User: The target is 2-succinyl-6-hydroxy-2,4-cyclohexadiene-1-carboxylate synthase from Actinomycetes, possibly a single domain of it: METTATDGVRIAYETAGRGGIPLVLLHGFFGDRTTWRSAGYVDALTDFRLVLVDARGHGGSDAPHDPAAYRIERQAEDVVAVMDALGVQRAAVWGASMGGIVALHLMARHPARLLGVVAGAAHAEAVSDRASAEEEAAILRTQGVGPFVTGLERQGPLPGWMRTAMERADPHALAALTLALDERDGVLGALAATVVPSLFLAGSRDAALPAIRRSVAGTPGARLRELAGCGHFETFARADLAVPVVRPFLETWTAHR

The starting design is a 92-residue minibinder: MTEDDLKDVKDLEGAKEFAKRIKVYYDKFYDTKENGDGDDDSEKEISKALKEIRIGAELLFKILKRFDPKDIDKDVLEFYYFVYMLLFILRI

How does it sit on the target?

Reply: All structures and binding effects described here are computed, not measured. Binder helix 4 forms most of the interface: M85, F88 and I89 meet a largely nonpolar patch that includes target F29, F148 and F233, while binder R91 forms salt bridges with target E136 and D182. From helix 3, binder R54 pairs with target D129, and helix 2 lies along target R205 to A207.

User: What happens in the first trial, with F29->L and L86->A?

Reply: The pair is predicted to impair binding, so the start remains the baseline, the best design so far. Binder F29 rests against target A207, which L29 only grazes, and A86 loses the faint contact L86 has there. Smaller side chains probably cover this spot less well, though neither substitution is isolated.

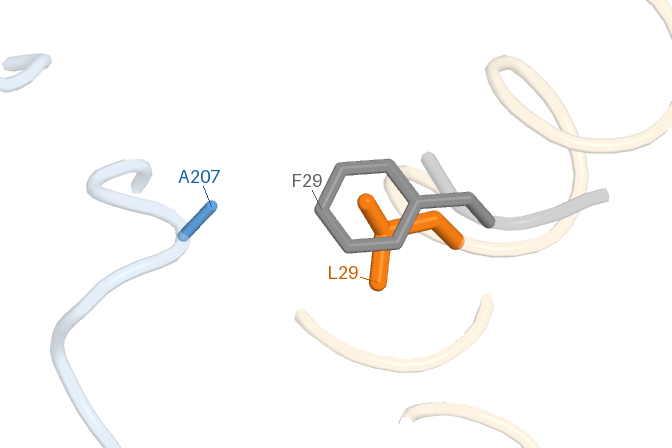
F29->L beside target A207, with the old side chain gray, the new one orange and target residues blue. Here and below, any dashes link polar atoms that lie close in one sampled model; the text counts only contacts that most of the models share.

User: What about E34->W in helix 2?

Reply: It is predicted to be neutral and is not kept. Binder E34 forms a salt bridge with target R205, whereas tryptophan finds no stable partner. A new bridge between binder E78 and target R154 may offset the loss.

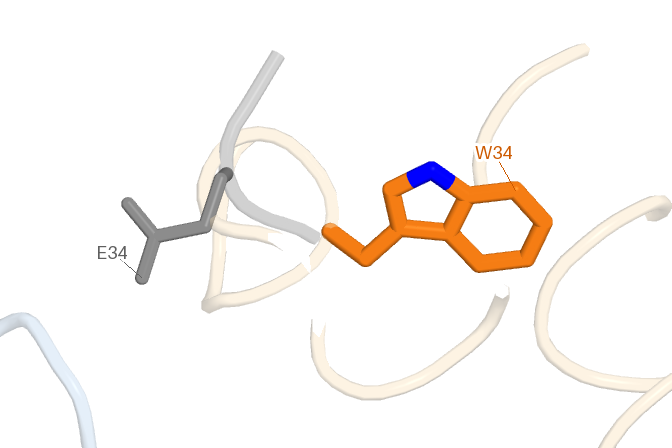
E34->W, with the old binder overlaid on the new pose and no target residue near enough to draw.

User: And R54->Y in helix 3?

Reply: The calculation disfavors it, so R54 stays. Tyrosine still lies against target D129 but cannot form arginine's salt bridge, suggesting that contact alone does not replace the charge pairing.

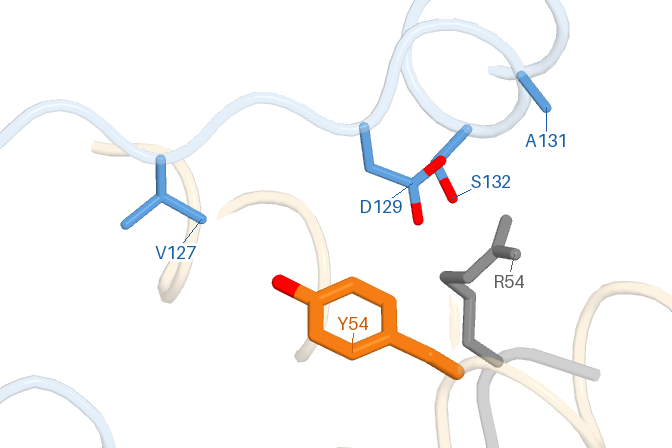
R54->Y with target V127, D129, A131 and S132.

User: How does F79->E in helix 4 fare?

Reply: Predicted binding is about the same, and the baseline stands. Glutamate keeps phenylalanine's contact with target R154 and adds a salt bridge. However, binder K23 now sits near that arginine, and repulsion between them may cancel the gain.

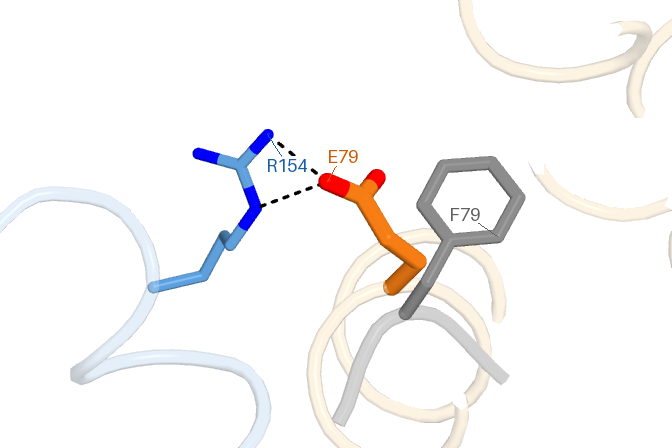
F79->E beside target R154.

User: What if R54->K and I92->W come together?

Reply: This variant is predicted to bind worse and is dropped. Lysine keeps the salt bridge to target D129 without arginine's packing. At the binder's C-terminus, tryptophan retains isoleucine's contacts with target I101 and L181 and adds target F29, but binder M85 loses target F30. Either the slimmer cation or the bulkier terminus could be responsible.

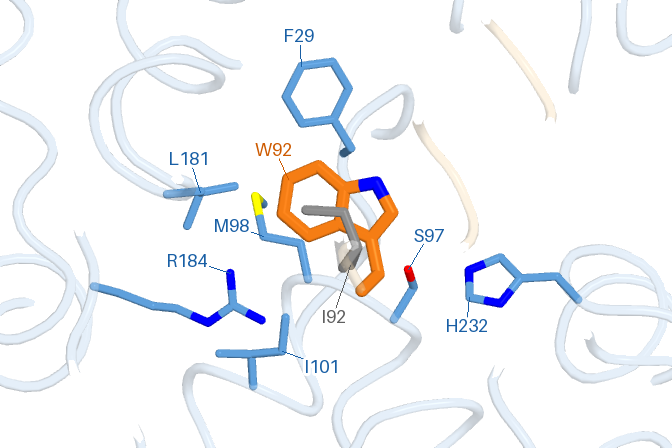
I92->W among target residues including F29, I101, L181 and R184.

User: What does R54->W do?

Reply: It is predicted to be deleterious, so the baseline keeps arginine. Tryptophan lies against target V127 and D129 and hydrogen-bonds to the aspartate, but the salt bridge disappears, as does binder R91's contact with D129. A neutral hydrogen bond seems a poor replacement for the ion pair.

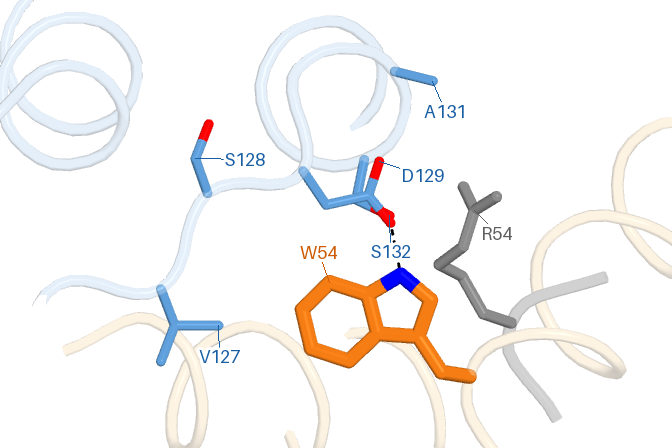
R54->W with target V127, S128, D129, A131 and S132.

User: And L87->Y in helix 4?

Reply: Binding is predicted to be worse, and L87 stays. Both side chains sit against target S132, so the contacts do not explain the difference.

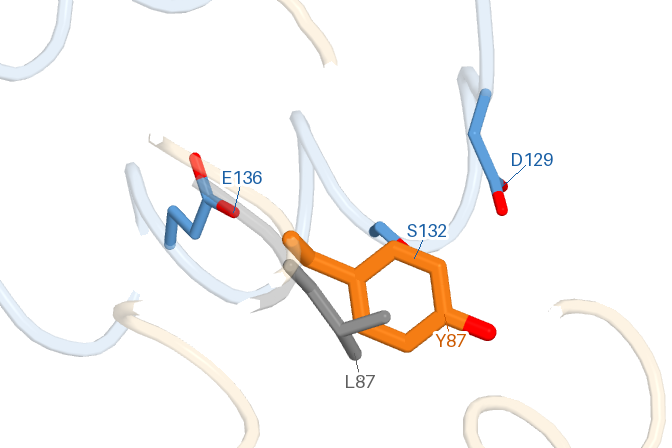
L87->Y near target D129, S132 and E136.

User: What comes of F82->E on the same helix?

Reply: It is predicted to improve binding and becomes the baseline. Phenylalanine lies against target G151, R154 and Q155. Glutamate gives up Q155 but forms a salt bridge with R154, and binder E78 replaces F79 in packing against that arginine. The charge pairing plausibly supplies the gain.

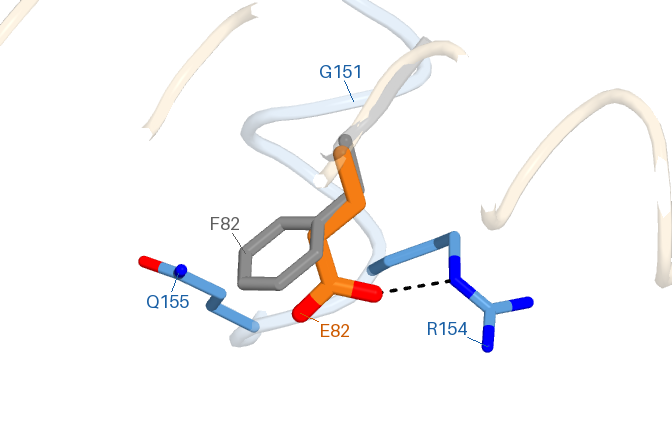
F82->E with target G151, R154 and Q155.

User: From that baseline, what does K33->V in helix 2 do?

Reply: The design is predicted to bind far better, and V33 is carried forward with E82. Lysine hydrogen-bonds to the backbone of target S204 and D206 and touches R205 and A207. Valine instead sits against nonpolar target L209 and P210. Nearby, binder Y30 gains contact with target A207, binder I46 reaches target P210, and binder E43 pairs with target R214. A compact hydrophobic residue apparently lets helices 2 and 3 settle onto this patch.

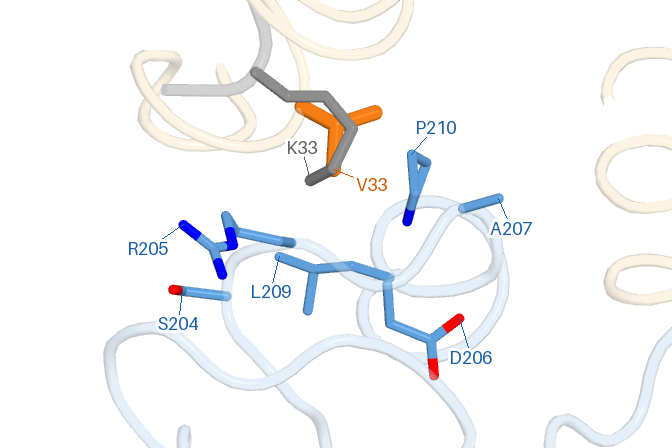
K33->V with target S204 to A207, L209 and P210.

User: How about Y30->F nearby?

Reply: The calculation shows no clear preference, so Y30 stays. Removing the hydroxyl costs a hydrogen bond to target Q155, while the ring still covers target A207. That bond seems to contribute little.

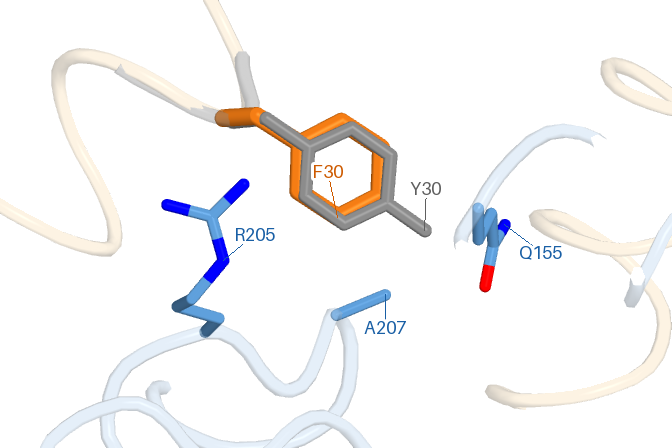
Y30->F with target Q155, R205 and A207.

User: What does the charge reversal E58->R in helix 3 do?

Reply: It is predicted to be neutral and is not adopted. Glutamate only brushes target A131, and arginine makes no lasting contact, so neither charge appears to have a partner.

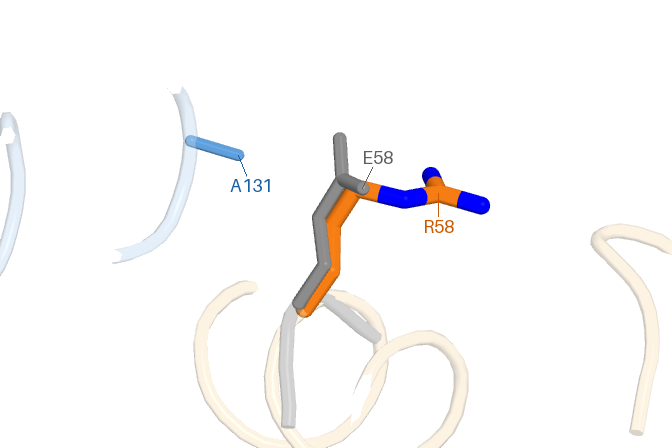
E58->R near target A131.

User: And F79->Q?

Reply: Predicted binding hardly changes, and F79 remains. In this baseline, phenylalanine and glutamine alike only skim target R154, which fits a tolerant position at the rim.

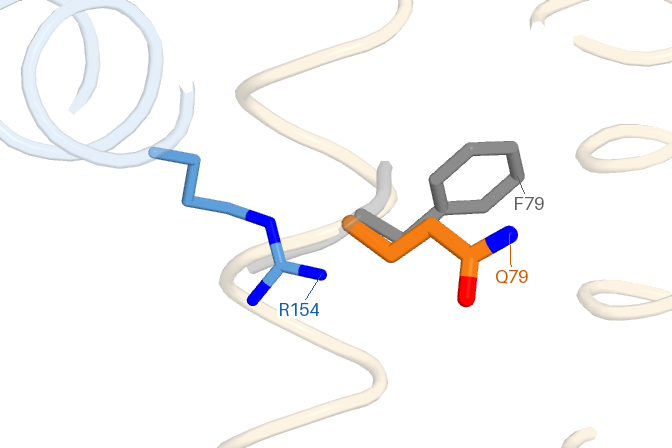
F79->Q beside target R154.

User: What happens in the trial combining F61->T and E82->D?

Reply: The pair is favored by the calculation, and both enter the baseline. In helix 3, threonine keeps phenylalanine's contact with target E135, which gains a salt bridge from binder K65 and packing from binder Y80. Removing the ring may give those neighbors room. The shorter D82 keeps glutamate's salt bridge to target R154 without its packing, while binder E78 trades its own bridge to R154 for a hydrogen bond involving backbone. Neither substitution can be credited alone.

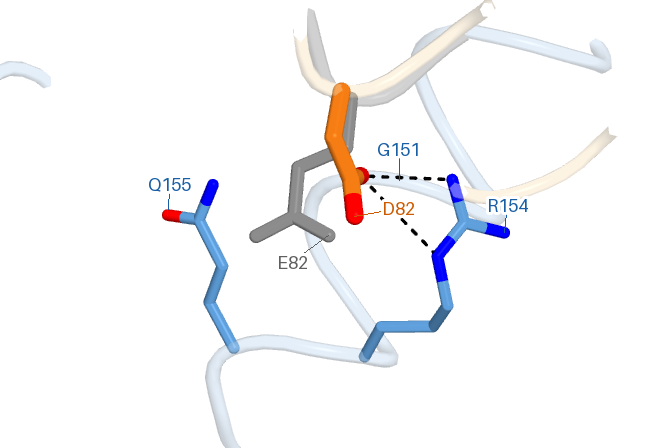
E82->D with target G151, R154 and Q155.

User: How does V33->L compare with that baseline?

Reply: It is predicted to bind about equally well, so V33 stays. Leucine keeps valine's contacts with target L209 and P210 and also reaches R205. Either aliphatic side chain seems sufficient for the patch.

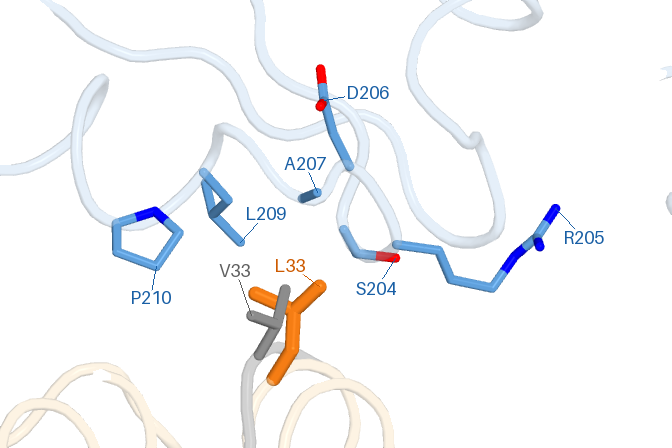
V33->L with target residues including R205, L209 and P210.

User: What about E43->D in helix 3?

Reply: The substitution is predicted to be neutral and is not kept. Glutamate forms a salt bridge with target R214, while the shorter aspartate only grazes R214 and P210. That bridge therefore seems unlikely to be the main source of the gain from K33->V.

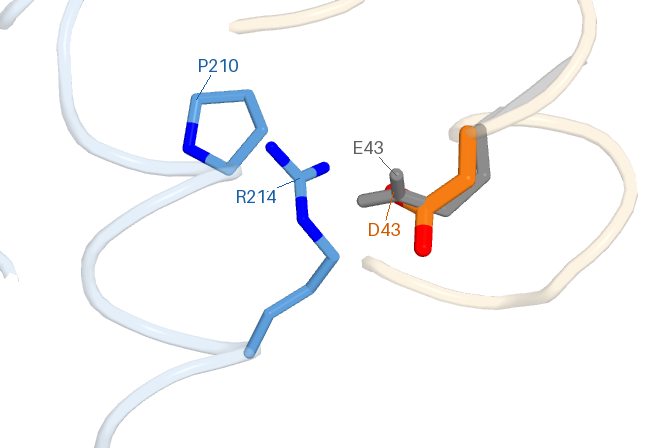
E43->D near target P210 and R214.

User: And R54->Y together with D82->Y?

Reply: The calculation neither favors nor disfavors the pair, leaving the baseline unchanged. Both positions lose their salt bridges. Binder Y54 still touches target D129, and binder Y82 spreads across target T150, G151 and R154. Since R54->Y alone is disfavored in the starting design, Y82's broader packing may compensate, although the backgrounds differ.

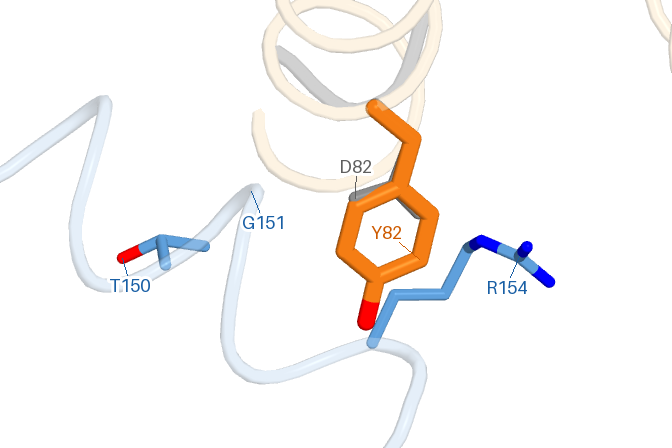
D82->Y with target T150, G151 and R154.

User: What does M85->W in helix 4 do?

Reply: It has little predicted effect on binding, and M85 is retained. Tryptophan keeps methionine's contacts with target F148 and L152, reaches target F30 and hydrogen-bonds to target Q155. Binder I89 loses target F233, however, so the larger ring may simply trade one interaction for another.

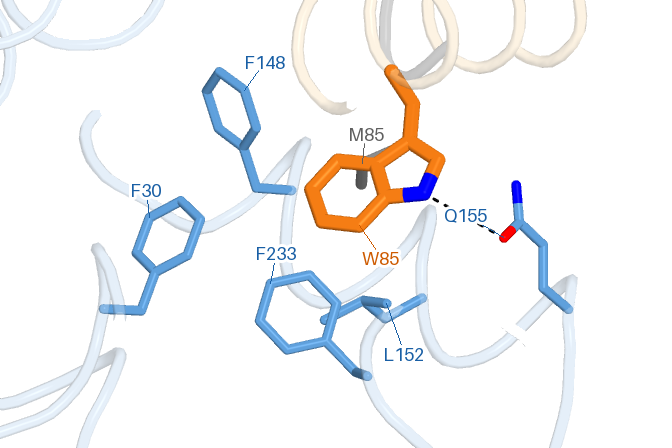
M85->W among target F30, F148, L152, Q155 and F233.

User: Which design is best overall?

Reply: It carries K33->V, F61->T and F82->D, the last by way of glutamate. It is predicted to bind far better than the start, with a confidently modelled interface.

Its sequence is: MTEDDLKDVKDLEGAKEFAKRIKVYYDKFYDTVENGDGDDDSEKEISKALKEIRIGAELLTKILKRFDPKDIDKDVLEFYYDVYMLLFILRI

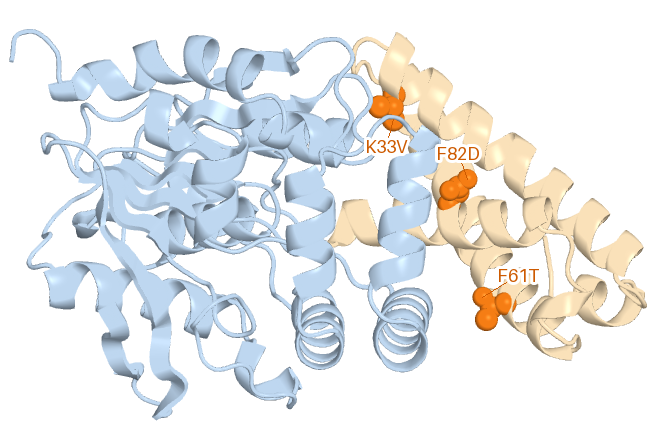
The final complex, with the target pale blue, the binder pale orange and side chains that differ from the start as orange spheres.

User: What does this target want from a binder?

Reply: The predictions favor a hydrophobic core on helix 4 and the C-terminus, with binder M85, F88, I89 and I92 covering target F29, F30, F148, L152 and F233. Beside it, binder R91 pairs with target E136 and D182. The roles of F88, I89 and R91 rest on modelled contacts alone, since no trial varies them.

The largest predicted gain comes from an aliphatic residue at binder position 33, facing target L209 and P210, where valine and leucine serve similarly. The calculation also favors arginine at binder 54 against target D129 and an acid at binder 82 against target R154, although tyrosines at both together are tolerated. Threonine at binder 61, beside target E135, is favored in combination with D82. Binder positions 30, 34, 43, 58, 79 and 85 accept the substitutions tried without a clear gain.

On the binder, the predictions argue against lysine at 33, an aromatic at 54 on its own, tyrosine at 87, shrinking 29 and 86 together, and combining K54 with W92.